# Side-chain variation in a minibinder against a Knr4/Smi1-like protein

The target was a bacterial Knr4/Smi1-like domain-containing protein.

Target sequence: MFADTLKTISDLIVKSNGTLIPYGKEKYGFKRRYSVSEQEIYTFENTYNIKVPKAYKEFLLTVGSCSLFIMEKTGNGYDFLAPNEVHDWSNTVFTGTDCDLFPEILLTVSIPALGHQAGFLTTKDSENFGEFYPDIPPEYWIEDTDFYNFEEWLENLLQERLSF

Starting binder sequence: SEQVRLLRRIYDVVREAARVIEAGEGDQTAFYRRARGELEELIRRLEAVNIEDPDKVKYSQYLIRAARDMIILIEDELS

All structures and binding effects described here were predicted by computation rather than measured in a laboratory.

## 1. Positions 11, 58 and 65

Tyr11→Arg/Lys58→Tyr/Arg65→Thr in the binder produced about the same predicted binding as the starting design, which remained the template (the best design so far). On helix 1, Tyr11 had lain against target His116 and Pro137 and hydrogen-bonded to the Ile136 backbone; arginine kept only Pro137 but added a salt bridge to Glu139. On helix 3, Tyr58 gained packing against target Trp89 and Thr92, while Thr65 lost a hydrogen bond to the target's Thr74 backbone. Gains and losses may have cancelled.

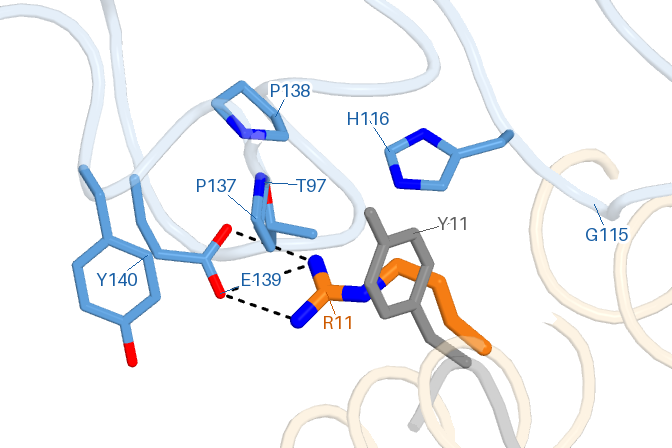
Binder Tyr11→Arg, with the old side chain in gray, the new one in orange, and target residues including His116, Pro137 and Glu139 in blue. Only one of the repeated predictions is pictured each time, with dashes for its possible hydrogen bonds; the text counts only contacts that most of the models share.

## 2. Position 53

Carrying Asp53→Ser, the binder was predicted to attach less firmly. The aspartate, in a loop, had only grazed target Thr95, and the variant could not be placed reliably on the target. So marginal a contact did not explain the loss.

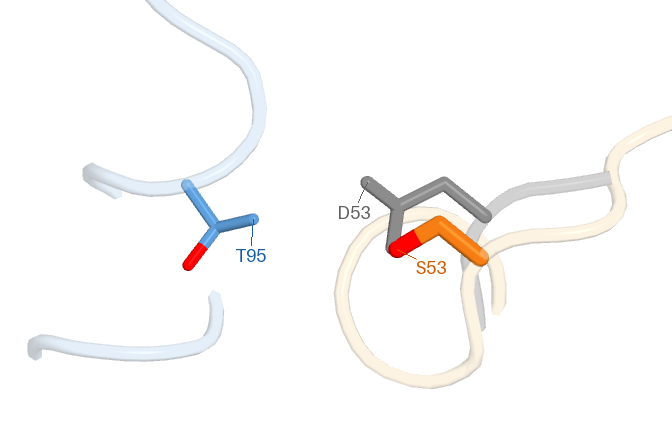
Binder Asp53→Ser beside target Thr95.

## 3. Positions 14 and 59

As a result of Val14→Ser/Tyr59→His, predicted affinity decreased sharply. Binder Val14 had rested on target Leu114, and Tyr59 had covered Val93, Gly96 and Thr97 along a target helix. No dependable model of the new complex emerged. Both replacements were smaller and more polar and probably covered these surfaces less well, although their effects could not be separated.

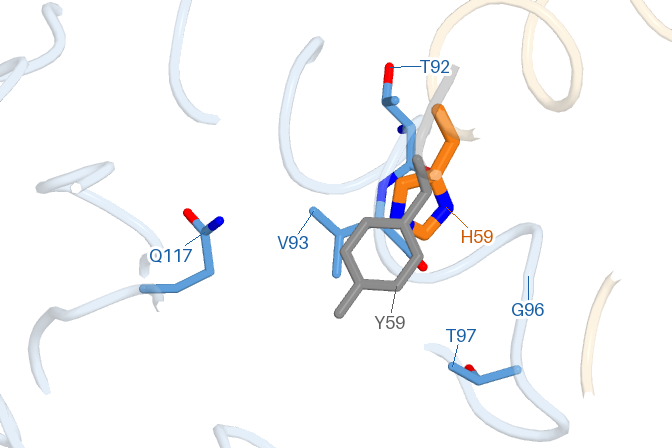
Binder Tyr59→His with target Val93, Gly96 and Thr97.

## 4. Positions 11, 53 and 59

Compared with the template, Tyr11→Phe/Asp53→Leu/Tyr59→His produced looser predicted binding, and the binder's placement was uncertain. Phenylalanine lacked the hydroxyl with which Tyr11 could bond to the target's Ile136 backbone, leucine removed a charge from the binder loop, and histidine again replaced the ring over target Val93. The recurrence of His59 in a weakened variant cast suspicion on it without proving it responsible.

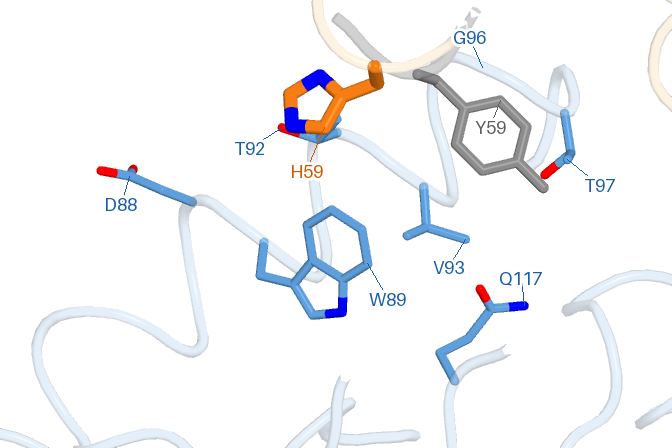
Binder Tyr59→His, overlaid on the template's pose, near target Val93, Gly96 and Thr97.

## 5. Position 55

Carrying Asp55→Asn, the binder was expected to attach with about equal firmness. On helix 3, the aspartate had hydrogen-bonded to target Asn91 and touched Thr95. The neutral amide gave up that bond and lay against Thr92 and Thr95, suggesting that neither the charge nor the bond was essential.

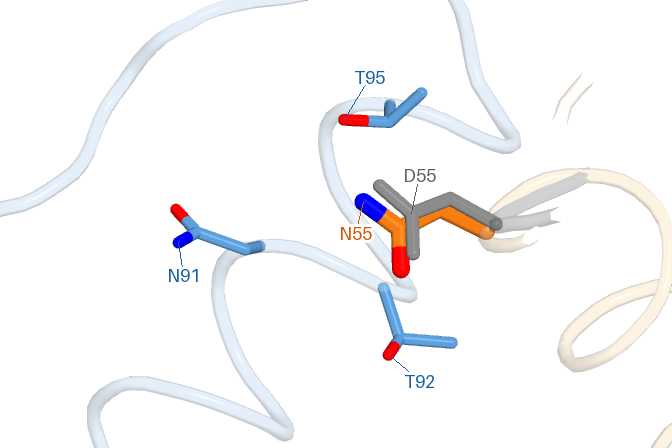
Binder Asp55→Asn with target Asn91, Thr92 and Thr95.

## 6. Position 11

After Tyr11→Trp, computed affinity held, and the template was unchanged. The indole packed against target His116, Ile136 and Pro137, and its hydrogen bond went to the backbone of Gly115 instead of Ile136. This part of the target apparently had room for a larger ring but offered no clear reward for it.

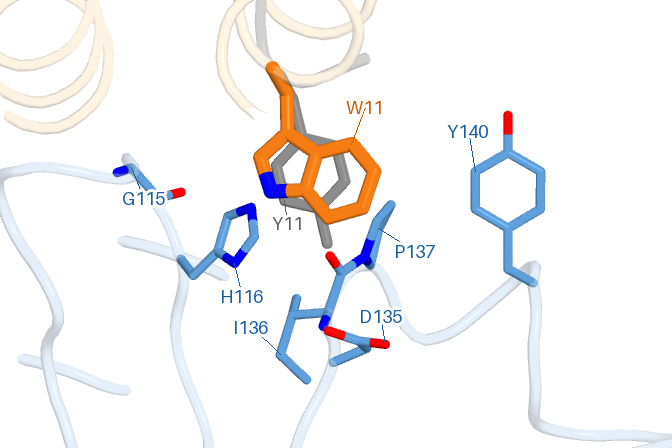
Binder Tyr11→Trp with target Gly115, His116, Ile136 and Pro137.

## 7. Position 15

Arg15→Asn produced tighter predicted binding, and the variant became the template. The arginine on helix 1 had simply leaned on target His116, whereas asparagine both packed against it and formed a hydrogen bond. Elsewhere, binder Asp55 reached target Thr92, binder Arg65 bonded to target Asn76, and binder Glu22 no longer sat close to the like-charged target Glu160. The short amide plausibly suited the histidine better, though these secondary shifts may also have helped.

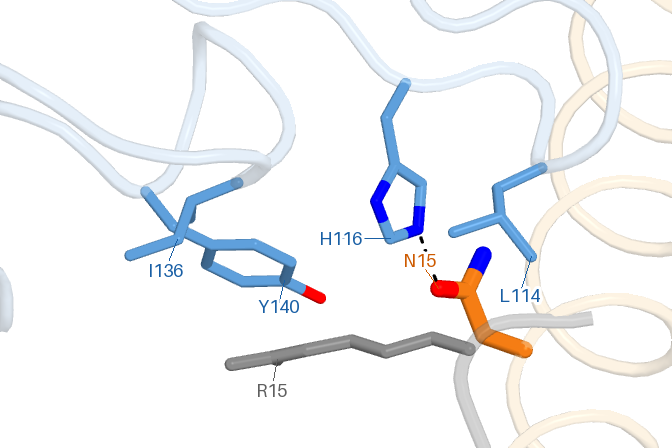
Binder Arg15→Asn with target Leu114, His116 and Ile136.

## 8. Positions 7 and 8

Carrying Leu7→Thr/Arg8→Phe, the binder was predicted to attach far more firmly, and both helix 1 swaps entered the template. Position 7 only brushed target Gly96 before and after. Phe8 gave up the arginine's salt bridge to target Glu139 and its hydrogen bond to Tyr140, so the local contacts did not explain the gain. However, binder Gln3 acquired a hydrogen bond to the target's Gly96 backbone, and binder Tyr11 met target Gly115, hinting that the helix had settled more favorably.

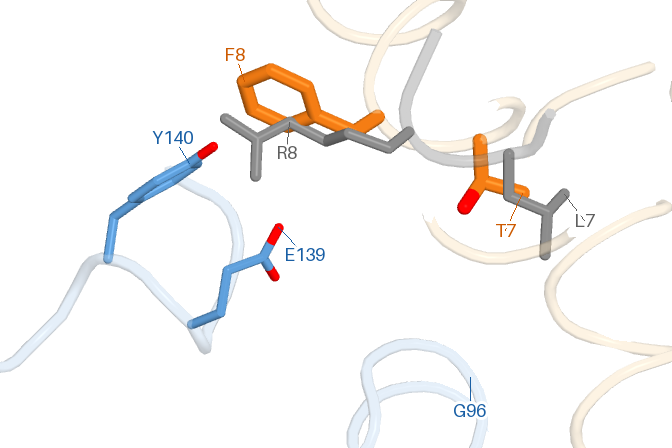
Binder Leu7→Thr/Arg8→Phe with target Gly96, Glu139 and Tyr140.

## 9. Positions 8, 65 and 75

As a result of Phe8→Arg/Arg65→Gly/Glu75→Asp, modelled affinity increased, and all three swaps were carried forward. Arg8 recovered its salt bridge with target Glu139. Gly65 lost the hydrogen bond to target Asn76, position 75 had no lasting contact in either form, and binder Asp69 gained packing against target Ala113. The restored charge pair was a plausible contributor, but the step did not isolate it.

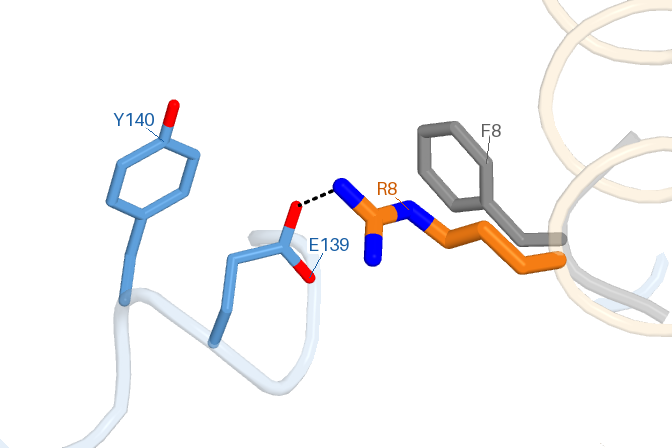
Binder Phe8→Arg with target Glu139 and Tyr140.

## 10. Positions 4 and 63

Val4→Arg/Leu63→Met produced predicted binding comparable to the template's and was not retained. Where valine had skimmed target Gly96 and Asp98, Arg4 lay against Thr97 and paired with Glu139. Met63 made fuller contact with target Gly115. Binder Tyr11 meanwhile lost its own contact with that glycine, and binder Lys56 its bond to the target's Thr95 backbone, perhaps offsetting the additions.

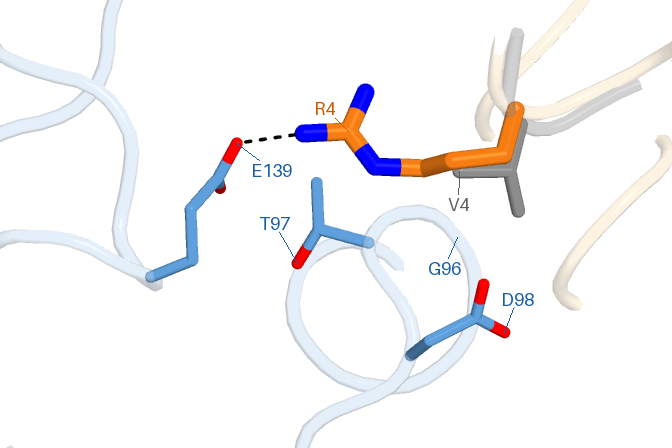
Binder Val4→Arg with target Thr97, Asp98 and Glu139.

## 11. Positions 55 and 62

Carrying Asp55→Thr/Tyr62→Ile, the binder was expected to attach less firmly. Thr55 preserved the contacts with target Thr92 and Thr95. Tyr62, on helix 3, had fitted against target Trp89, Pro112 and Gly115 while hydrogen-bonding to Ser110 and the backbones of Ile111 and His116; isoleucine reached only Trp89. Losing the ring's reach was the likeliest cause, and new packing by binder Lys58 and Leu73 apparently did not compensate.

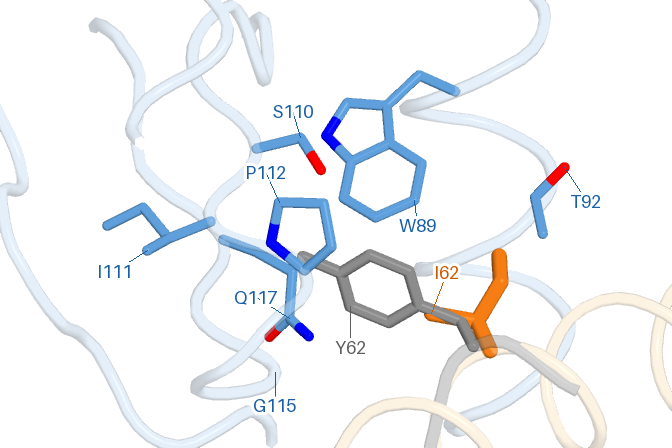
Binder Tyr62→Ile with target Trp89, Ser110, Pro112 and Gly115.

## 12. Positions 4, 56 and 73

With Val4→Met/Lys56→Met/Leu73→Ser, predicted affinity fell steeply, and no reliable binding arrangement was found. Binder Lys56 had formed a salt bridge with target Asp98 and a hydrogen bond to the Thr95 backbone, neither of which a methionine side chain could supply. Binder Leu73 had rested on target Thr74, while Val4 had been peripheral. The loss of charge and packing at separate points along helix 3 may have loosened its hold.

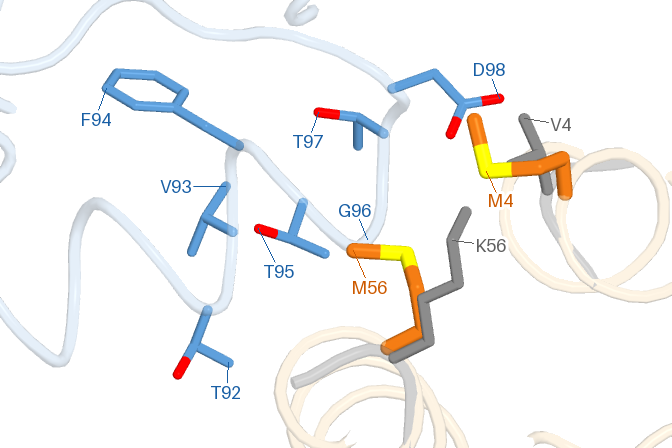
Binder Val4→Met/Lys56→Met, overlaid on the template's pose, near target Thr95, Gly96 and Asp98.

## 13. Position 66

Relative to the template, Ala66→Tyr produced much looser predicted binding. The alanine on helix 3 had made only glancing contact with target Pro112, Ala113, Leu114 and Gly115. The variant could not be positioned with confidence, but crowding was a reasonable inference: a methyl group so near this stretch probably left no room for an aromatic ring.

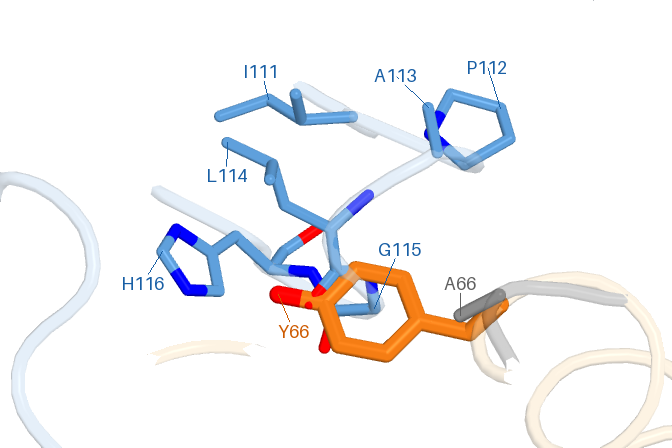
Binder Ala66→Tyr, overlaid on the template's pose, beside target Pro112, Ala113, Leu114 and Gly115.

## 14. Positions 8, 70 and 76

Carrying Arg8→Lys/Met70→Phe/Asp76→Tyr, the binder was predicted to attach far less firmly, and its orientation was unresolved. Lys8 conserved the charge that had paired with target Glu139, but Tyr76 could not reproduce the aspartate's salt bridge to target Lys73. Phe70 put a rigid ring where methionine had just reached target Leu114. Lost charge pairing, added bulk or both could have been responsible.

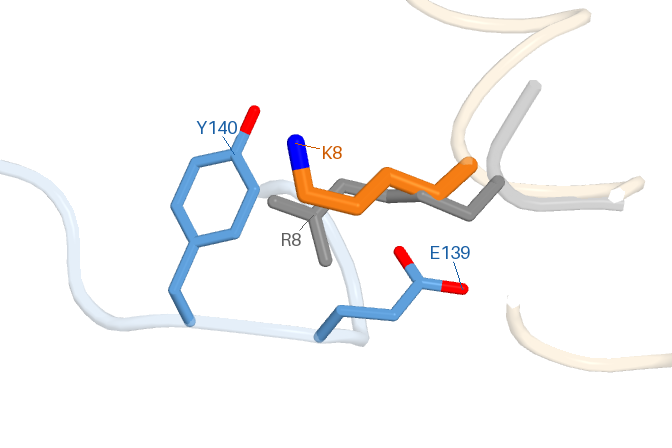
Binder Arg8→Lys with target Glu139 and Tyr140.

## 15. Positions 18, 55 and 62

After Ala18→Ile/Asp55→Asn/Tyr62→Phe, computed affinity held, leaving the template in place. Ile18 made fuller contact with target Leu114, and Asn55 stayed against Thr92 and Thr95. Phe62 lost the tyrosine's hydrogen bonds but nestled among target Trp89, Ile111, Pro112, Gly115 and His116. Set beside step 11, this suggested that the ring mattered more than its hydroxyl, although Ile18 or a new bond from binder Tyr11 to target Asp135 could have masked a cost.

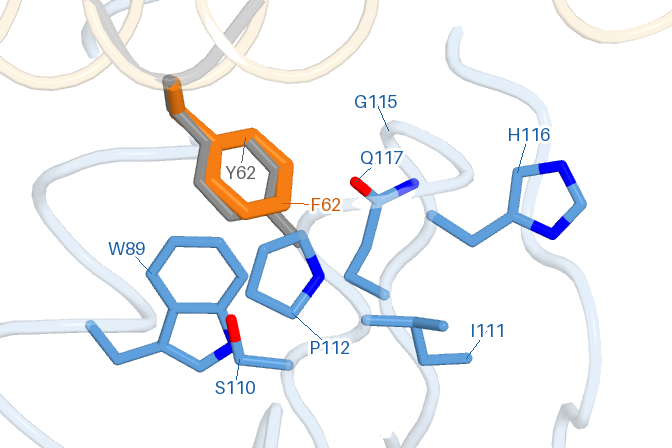
Binder Tyr62→Phe with target Trp89, Ile111, Pro112, Gly115 and His116.

## 16. Position 70

Met70→Leu produced essentially equivalent predicted binding and was not adopted. The methionine's faint contact with target Leu114 disappeared, while binder Ala66 packed against that residue. Position 70 therefore seemed to contribute little directly.

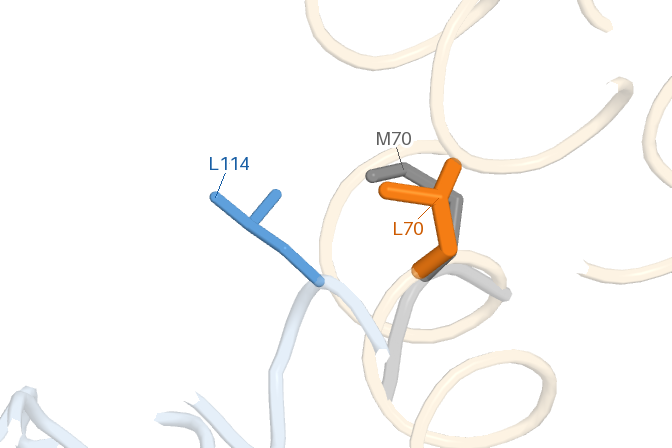
Binder Met70→Leu beside target Leu114.

## 17. Positions 3 and 4

Carrying Gln3→Arg/Val4→Leu, the binder was expected to attach about as firmly as the template, which was kept. Arg3 preserved the hydrogen bond to the target's Gly96 backbone and added a salt bridge to Asp98, while Leu4 lay against target Thr97 and Asp98. As in step 10, binder Lys56 lost its bond to the target's Thr95 backbone, so additions near the start of helix 1 may have come at the expense of existing contacts.

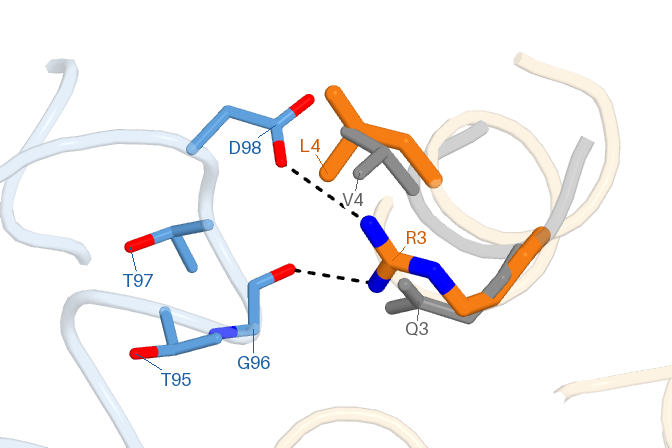
Binder Gln3→Arg/Val4→Leu with target Gly96, Thr97 and Asp98.

## The resulting design and the target's preferences

The best design was the template from step 9, predicted to bind far more tightly than the starting sequence. It differed from the start by Leu7→Thr/Arg15→Asn/Arg65→Gly/Glu75→Asp.

Final binder sequence: SEQVRLTRRIYDVVNEAARVIEAGEGDQTAFYRRARGELEELIRRLEAVNIEDPDKVKYSQYLIGAARDMIILIDDELS

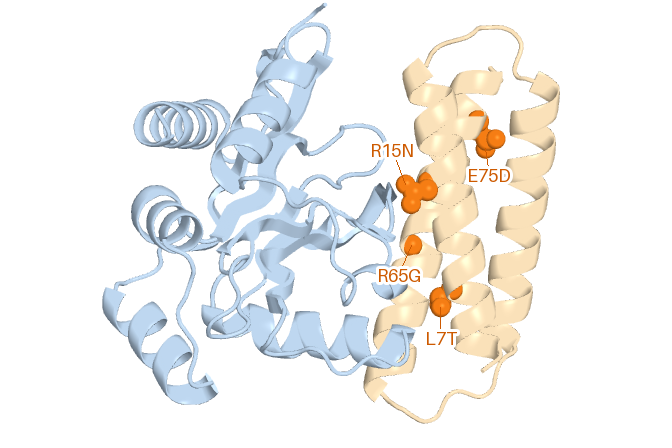
The whole final complex, with the target in pale blue, the binder in pale orange, and side chains that differ from the start as orange spheres.

The final interface was modelled with confidence, yet none of the four changed residues was among its main contacts, so any benefit from them may have been indirect. Only Asn15 had been tested alone, and it was preferred to arginine.

On binder helix 3, the predictions favored aromatic rings at two positions: Tyr59 over target Val93 and Gly96, and tyrosine or possibly phenylalanine at 62 against target Trp89 and Pro112. Complementary charges flanked them, with binder Lys56 facing target Asp98 and binder Asp76 facing target Lys73, while binder Asp69 hydrogen-bonded to target Asn76. On helix 1, the favored arrangement had Gln3 bonded to the target's Gly96 backbone, Arg8 paired with target Glu139, a large side chain at 11 against target Pro137, and nonpolar Val14 on target Leu114. Positions 11 and 55 tolerated some variation, and the charge at 8 was not indispensable.

The predictions argued most directly against a bulky ring at binder position 66 and serine at 53. With less certainty, because the swaps came in groups, they also disfavored replacing the large rings at 59 and 62 with smaller side chains, neutralizing 56 or 76, and putting serine at the nonpolar positions 14 and 73.